# Side-chain edits in a minibinder against an NDxxF motif lipoprotein

The target was the NDxxF motif lipoprotein of Alkalicoccobacillus gibsonii.

Target sequence: MKKWWVSLAVGIAVLTGCNQETIEDAEAEDIEIIDLEDVEIPDTVFESDKEDEVISEDEMKESLATYLDTYGELSDIQFELMERMYEESGKEEKDLMKQVNRQLKKNDDHFSDYIDENTLPDGYEVDTVRTYSYISSSNEFMIEEMEDWTAVFNIPDNVSGREQAKIEEFLDEKGIETTAFK

Starting binder: QFDLEALLKILDNAPGSDHEYRRFYAILYYLKAQIRRKLEEDGDKLSPDEIKEYEEIMENFEIVLEIIKKAMQ

All structures, and all verdicts on whether an edit helped, harmed or maintained binding, came from computation rather than measurement.

## Round 1: R22E+E59A

Binder Arg22, in helix 2, lay against target Phe79 and formed salt bridges with Glu80 and Glu83; binder Glu59, in helix 3, had no lasting contact. The pair was predicted to weaken binding and was dropped. Neither new residue engaged the target, and the binder moved. Reversing a charge beside target glutamates plausibly turned attraction into repulsion.

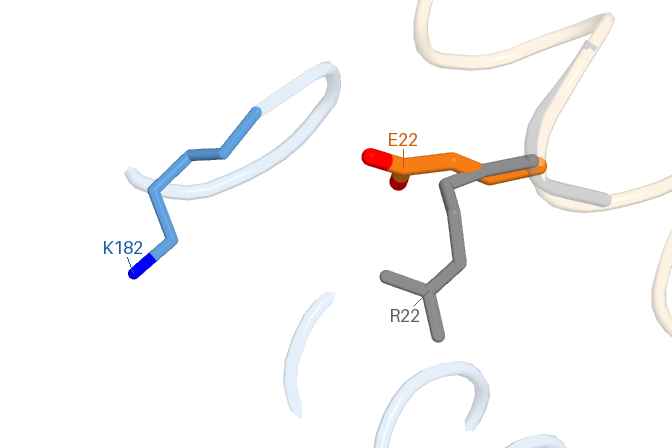
R22E near target Lys182, with the old binder overlaid on the new pose, the old side chain gray, the new orange and target residues blue. Here and below, any dashes link polar atoms that lie close in one sampled model; only those that persist from model to model count as bonds in the text.

## Round 2: L11F+R23I

In helix 1, binder Leu11 grazed target Val6. In helix 2, Arg23 rested on target Phe79 and Met142 and hydrogen-bonded to Tyr134 and Ser138. The variant ranked far worse and was discarded. It could not be placed reliably on the target. Isoleucine cannot supply arginine's hydrogen bonds, although the added bulk at position 11 may also have mattered.

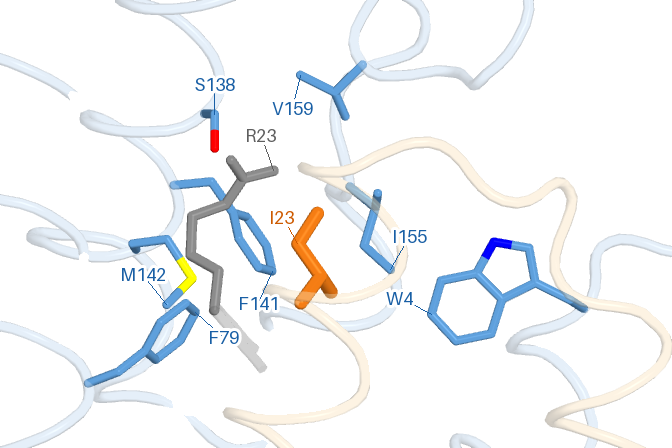
R23I with target residues including Phe79, Ser138 and Met142.

## Round 3: A33S+Y54M

Binder Ala33, in helix 2, sat against target Tyr86, while Tyr54, in helix 3, brushed target Trp149. This pair was far inferior by the score and was rejected. No dependable binding geometry emerged. Serine's hydroxyl may have crowded Tyr86, but the edits were not separated.

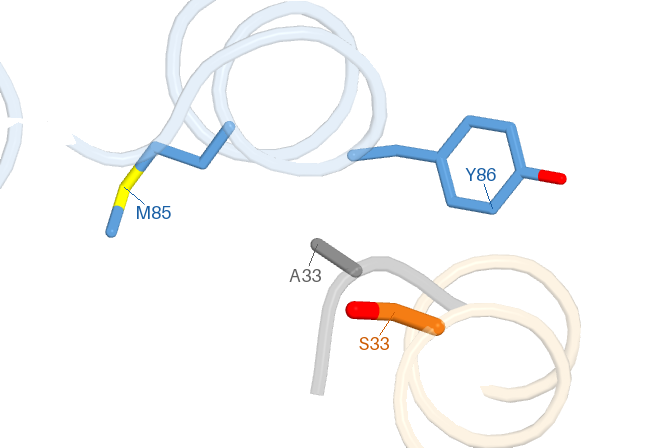
A33S beside target Met85 and Tyr86.

## Round 4: I27F

Binder Ile27, in helix 2, nestled among target Phe141, Met142 and Met146. The modelled interface deteriorated, and isoleucine stayed. Phenylalanine reached target Glu145 and Val152 but lost Met146, while binder Arg23 lost its hydrogen bond to target Tyr134. The rigid ring was probably too bulky for this hydrophobic site.

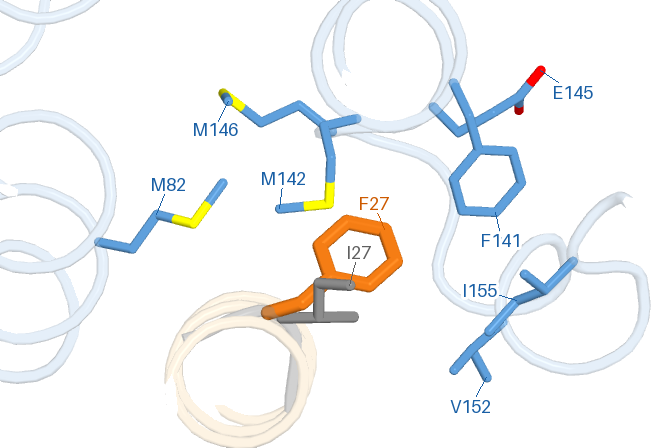
I27F among target Phe141, Met142, Glu145, Met146 and Val152.

## Round 5: E59A

Binder Glu59, in helix 3, had no persistent partner on the target. Its replacement alone was predicted to be neutral and was not adopted. Alanine likewise made no contact, though the binder shifted. This pointed to R22E as the harmful edit in round 1.

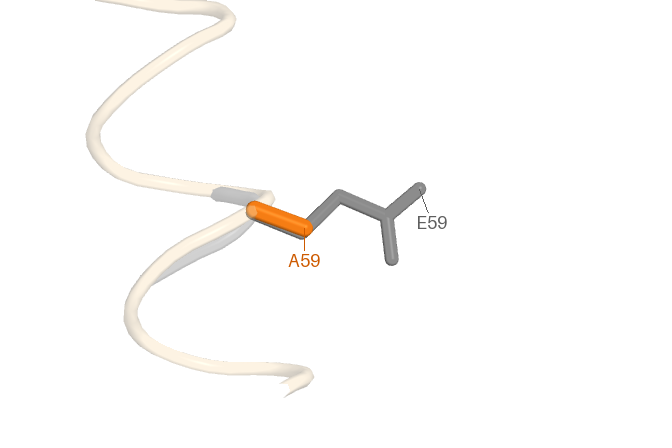
E59A, with the old binder overlaid on the new pose and no target residue near enough to draw.

## Round 6: Y25K

Binder Tyr25, in helix 2, leaned on target Glu83. The edit was predicted to strengthen binding, and the variant became the parent sequence. Lysine kept that contact and added a salt bridge, while binder Arg22 exchanged target Glu83 for Asp76. An extra positive charge seemed to suit this acidic stretch.

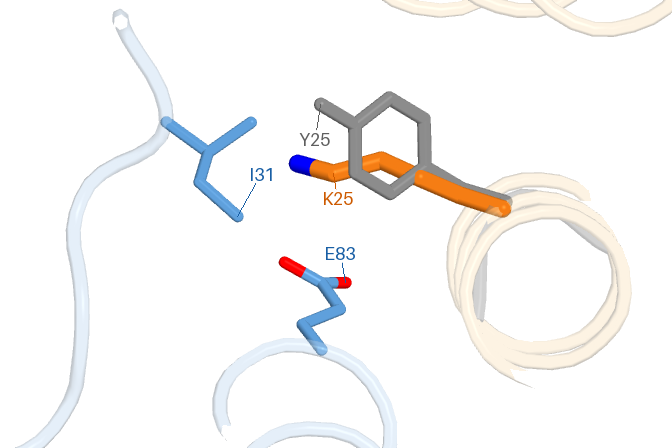
Y25K beside target Ile31 and Glu83.

## Round 7: I27F

The edit was repeated with Lys25 present, binder Ile27 still touching target Phe141, Met142 and Met146. It ranked far worse than the parent sequence and was dropped. The ring again traded Met146 for Glu145 and Val152, and this time the binder was displaced, reinforcing the inference of poor fit.

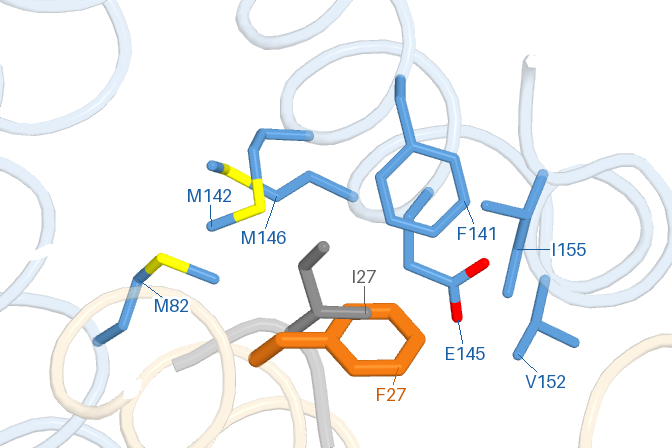
I27F in the Lys25 background, with target Phe141, Met142, Glu145, Met146 and Val152.

## Round 8: R23M+E53T

Binder Arg23 combined nonpolar contacts to target Phe79 and Met142 with hydrogen bonds to Tyr134 and Ser138; binder Glu53, in helix 3, had no stable contact. The pair was predicted to be strongly deleterious and was discarded. The binder moved, and its Thr53 met target Trp5. Methionine preserved the nonpolar contacts but not the hydrogen bonds. As in round 2, arginine's polar tip appeared important, though neither round isolated it.

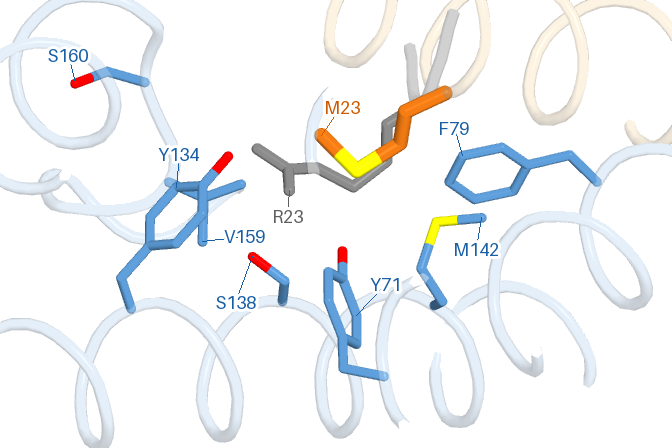
R23M with target residues including Phe79, Tyr134, Ser138 and Met142.

## Round 9: R36V

Binder Arg36, in helix 2, lay along target Tyr86 and hydrogen-bonded to its side chain and backbone. Predicted binding weakened sharply, so arginine was retained. Valine made no lasting contact, and the binder repositioned. A short, nonpolar side chain apparently could not replace this anchor.

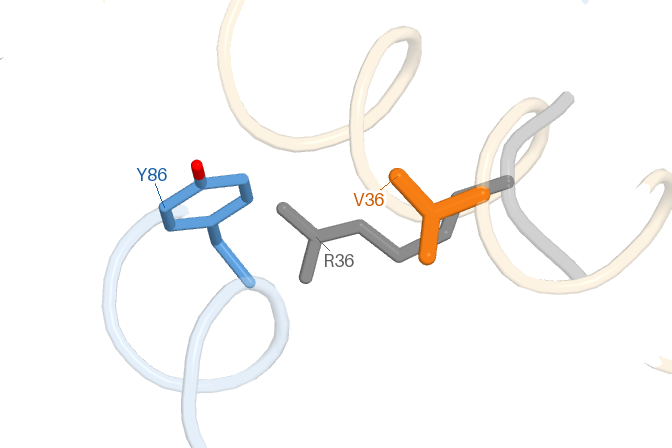
R36V near target Tyr86.

## Round 10: E62L

Binder Glu62, in helix 3, touched target Glu27. The variant was far inferior by the score and was set aside. Leucine contacted target Ala26 and Glu27, but the binder slid, and its Leu7 and Phe24 lost target Val152. Removing a like charge might have been expected to help; the local contacts did not explain the result.

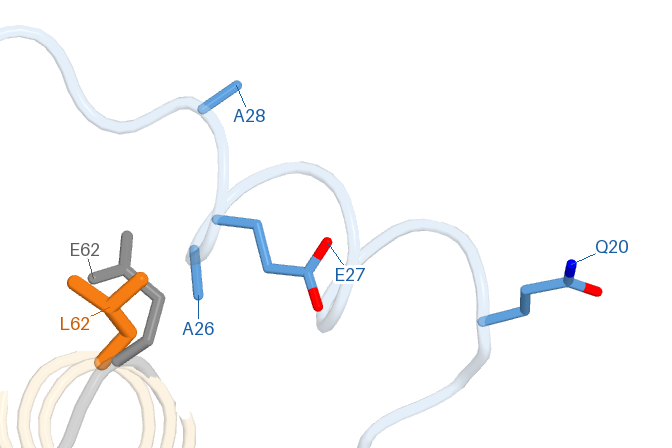
E62L near target Ala26 and Glu27.

## Round 11: E62D

The same binder glutamate, adjoining target Glu27, was shortened to aspartate. The design ranked about level, and the parent sequence stood. Aspartate left a negative charge near Glu27. Together with round 10, this suggested that the position tolerated acidic residues better than a hydrophobic one.

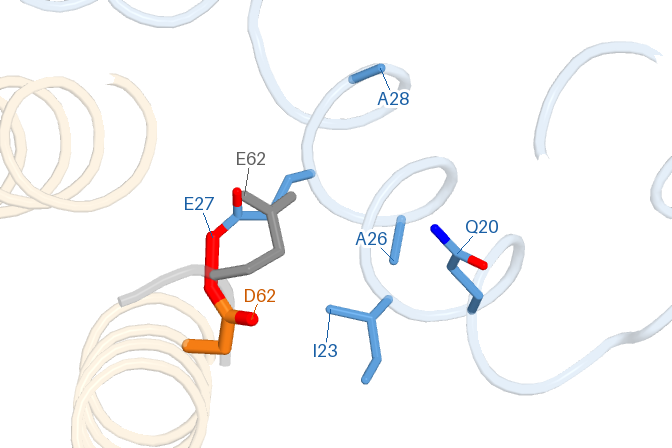
E62D near target Ile23, Ala26 and Glu27.

## Round 12: I27Y

Binder Ile27, lodged against target Phe141, Met142 and Met146, was changed to tyrosine. The modelled interface deteriorated greatly, and the edit was rejected. Tyrosine hydrogen-bonded to target Glu145 and reached Met82 and Val152, but lost Met146 as the binder moved. The new bond apparently could not offset an oversized ring.

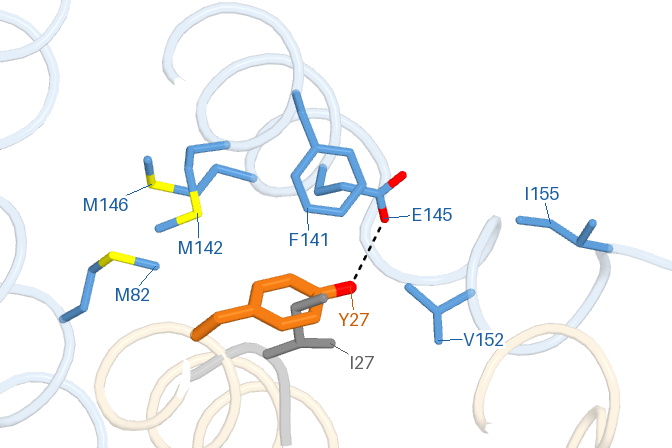
I27Y among target Met82, Phe141, Met142, Glu145, Met146 and Val152.

## Round 13: Q1S+A33G

Binder Gln1, in the N-terminal loop, had no regular contact, and Ala33 abutted target Tyr86. The pair was predicted to be beneficial, and both edits entered the parent sequence. Ser1 skimmed target Phe153, and Gly33 lightly touched Met85 and Tyr86. The binder resettled, with its Arg37 against target Ser89. Glycine may have allowed a closer approach, consistent with the serine variant in round 3, but neither edit could be credited alone.

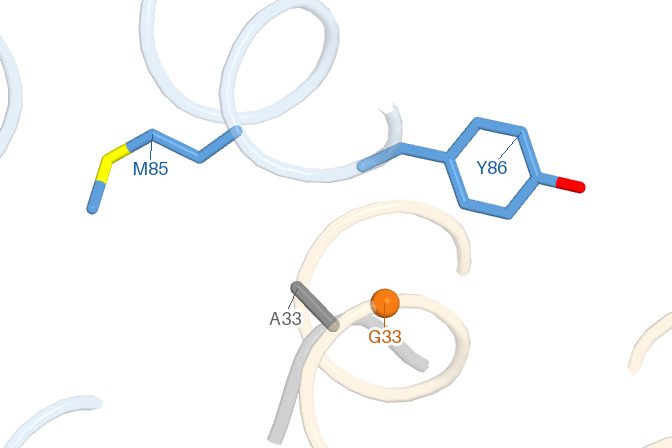
A33G beside target Met85 and Tyr86.

## Round 14: S1V+Y29R

Binder Ser1 just reached target Phe153, while Tyr29, in helix 2, spanned target Ile31, Glu83 and Tyr86. The variant ranked worse and was not kept. Valine glanced off target Thr150 through Phe153. Arginine kept Tyr86 and formed a salt bridge with Glu83, but lost Ile31 as the binder shifted. The aromatic face may have been worth more than the charge, though S1V confounded the comparison.

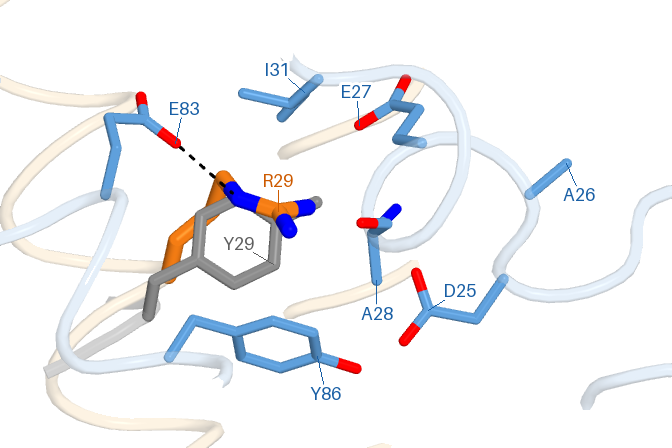
Y29R with target residues including Ile31, Glu83 and Tyr86.

## Round 15: F2E+D49E

Binder Phe2, in the N-terminal loop, covered target Trp149, Thr150 and Phe153; Asp49, in helix 3, had no consistent partner. The pair was predicted to weaken binding greatly and was dropped. Neither glutamate held a contact, and the binder moved. Loss of aromatic packing was the likelier cause, since D49E was conservative.

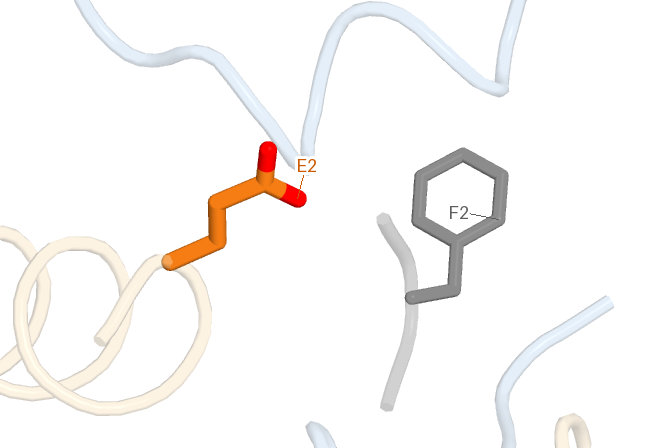
F2E, with the old binder overlaid on the new pose and no target residue near enough to draw.

## Round 16: A14F

Binder Ala14, in helix 1, made slight contact with target Gly161. The edit was predicted to be neutral and was not carried forward. Phenylalanine only brushed target Ile155, Val159 and Gly161, while binder Leu7 slipped off target Phe153. The ring seemingly found room but no snug pocket.

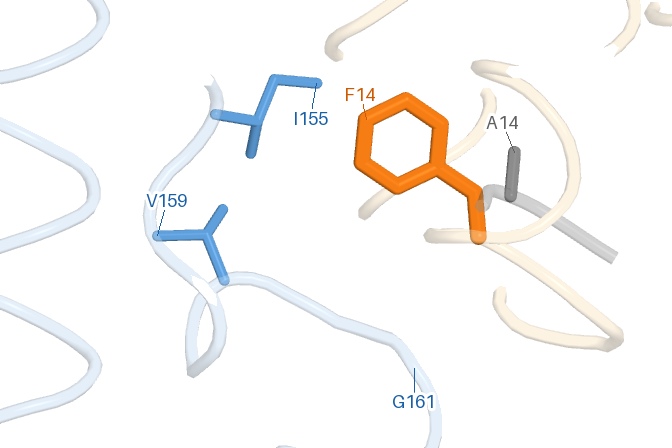
A14F near target Ile155, Val159 and Gly161.

## Round 17: Y30F+Y54I

Binder Tyr30, in helix 2, fitted against target Met82, Met85 and Met146 and hydrogen-bonded to the Met146 backbone; binder Tyr54 grazed target Trp149. The pair was far inferior by the score and was discarded. Phe30 retained the methionine contacts and added target Glu145 but lacked the hydrogen bond, and Ile54 met target Trp5 as the binder moved. The missing hydroxyl was a plausible cause, but Tyr54 was also replaced here and in round 3, so its loss may have contributed.

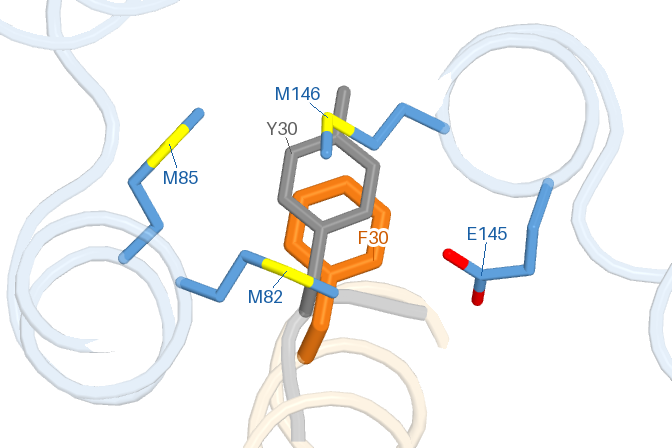
Y30F among target Met82, Met85, Glu145 and Met146.

## The final design

The best design came from round 13 and carried Q1S+Y25K+A33G. It ranked far better than the starting binder, and its interface was predicted with confidence.

Final binder: SFDLEALLKILDNAPGSDHEYRRFKAILYYLKGQIRRKLEEDGDKLSPDEIKEYEEIMENFEIVLEIIKKAMQ

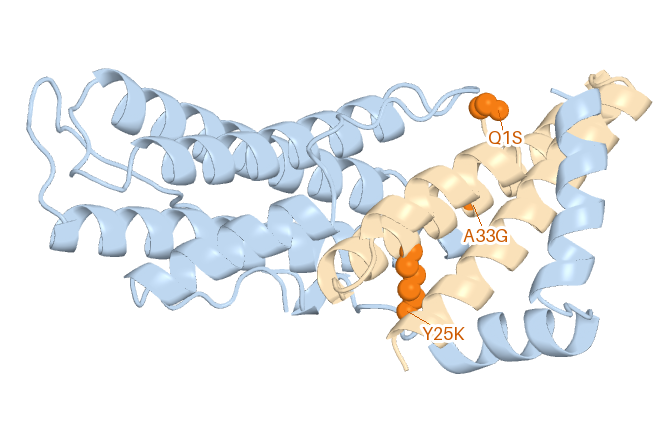
The final complex, with the target pale blue, the binder pale orange and side chains that differ from the start as orange spheres.

## What the target wants from a binder

The predictions favored an interface carried by binder helix 2. Single edits supported isoleucine at 27, against target Phe141 and Met142, and arginine at 36, on target Tyr86. Positive residues at binder positions 22 and 25 suited the target's acidic Asp76–Glu83 stretch, although the Lys25 salt bridge did not persist in the final model.

Paired edits suggested, less firmly, keeping binder Arg23 for hydrogen bonds to target Tyr134 and Ser138, Tyr30 for the target's methionines and Met146 backbone, Tyr29 against target Ile31 and Tyr86, and Phe2 on target Trp149 and Phe153. Binder position 33 appeared to need minimal bulk.

The predictions disfavored aromatic rings at binder position 27, an acid at 22, valine at 36 and leucine at 62, where either acid served. Above all, they favored preserving the snug fit and hydrogen bonds of helix 2 over adding bulk to reach more of the target.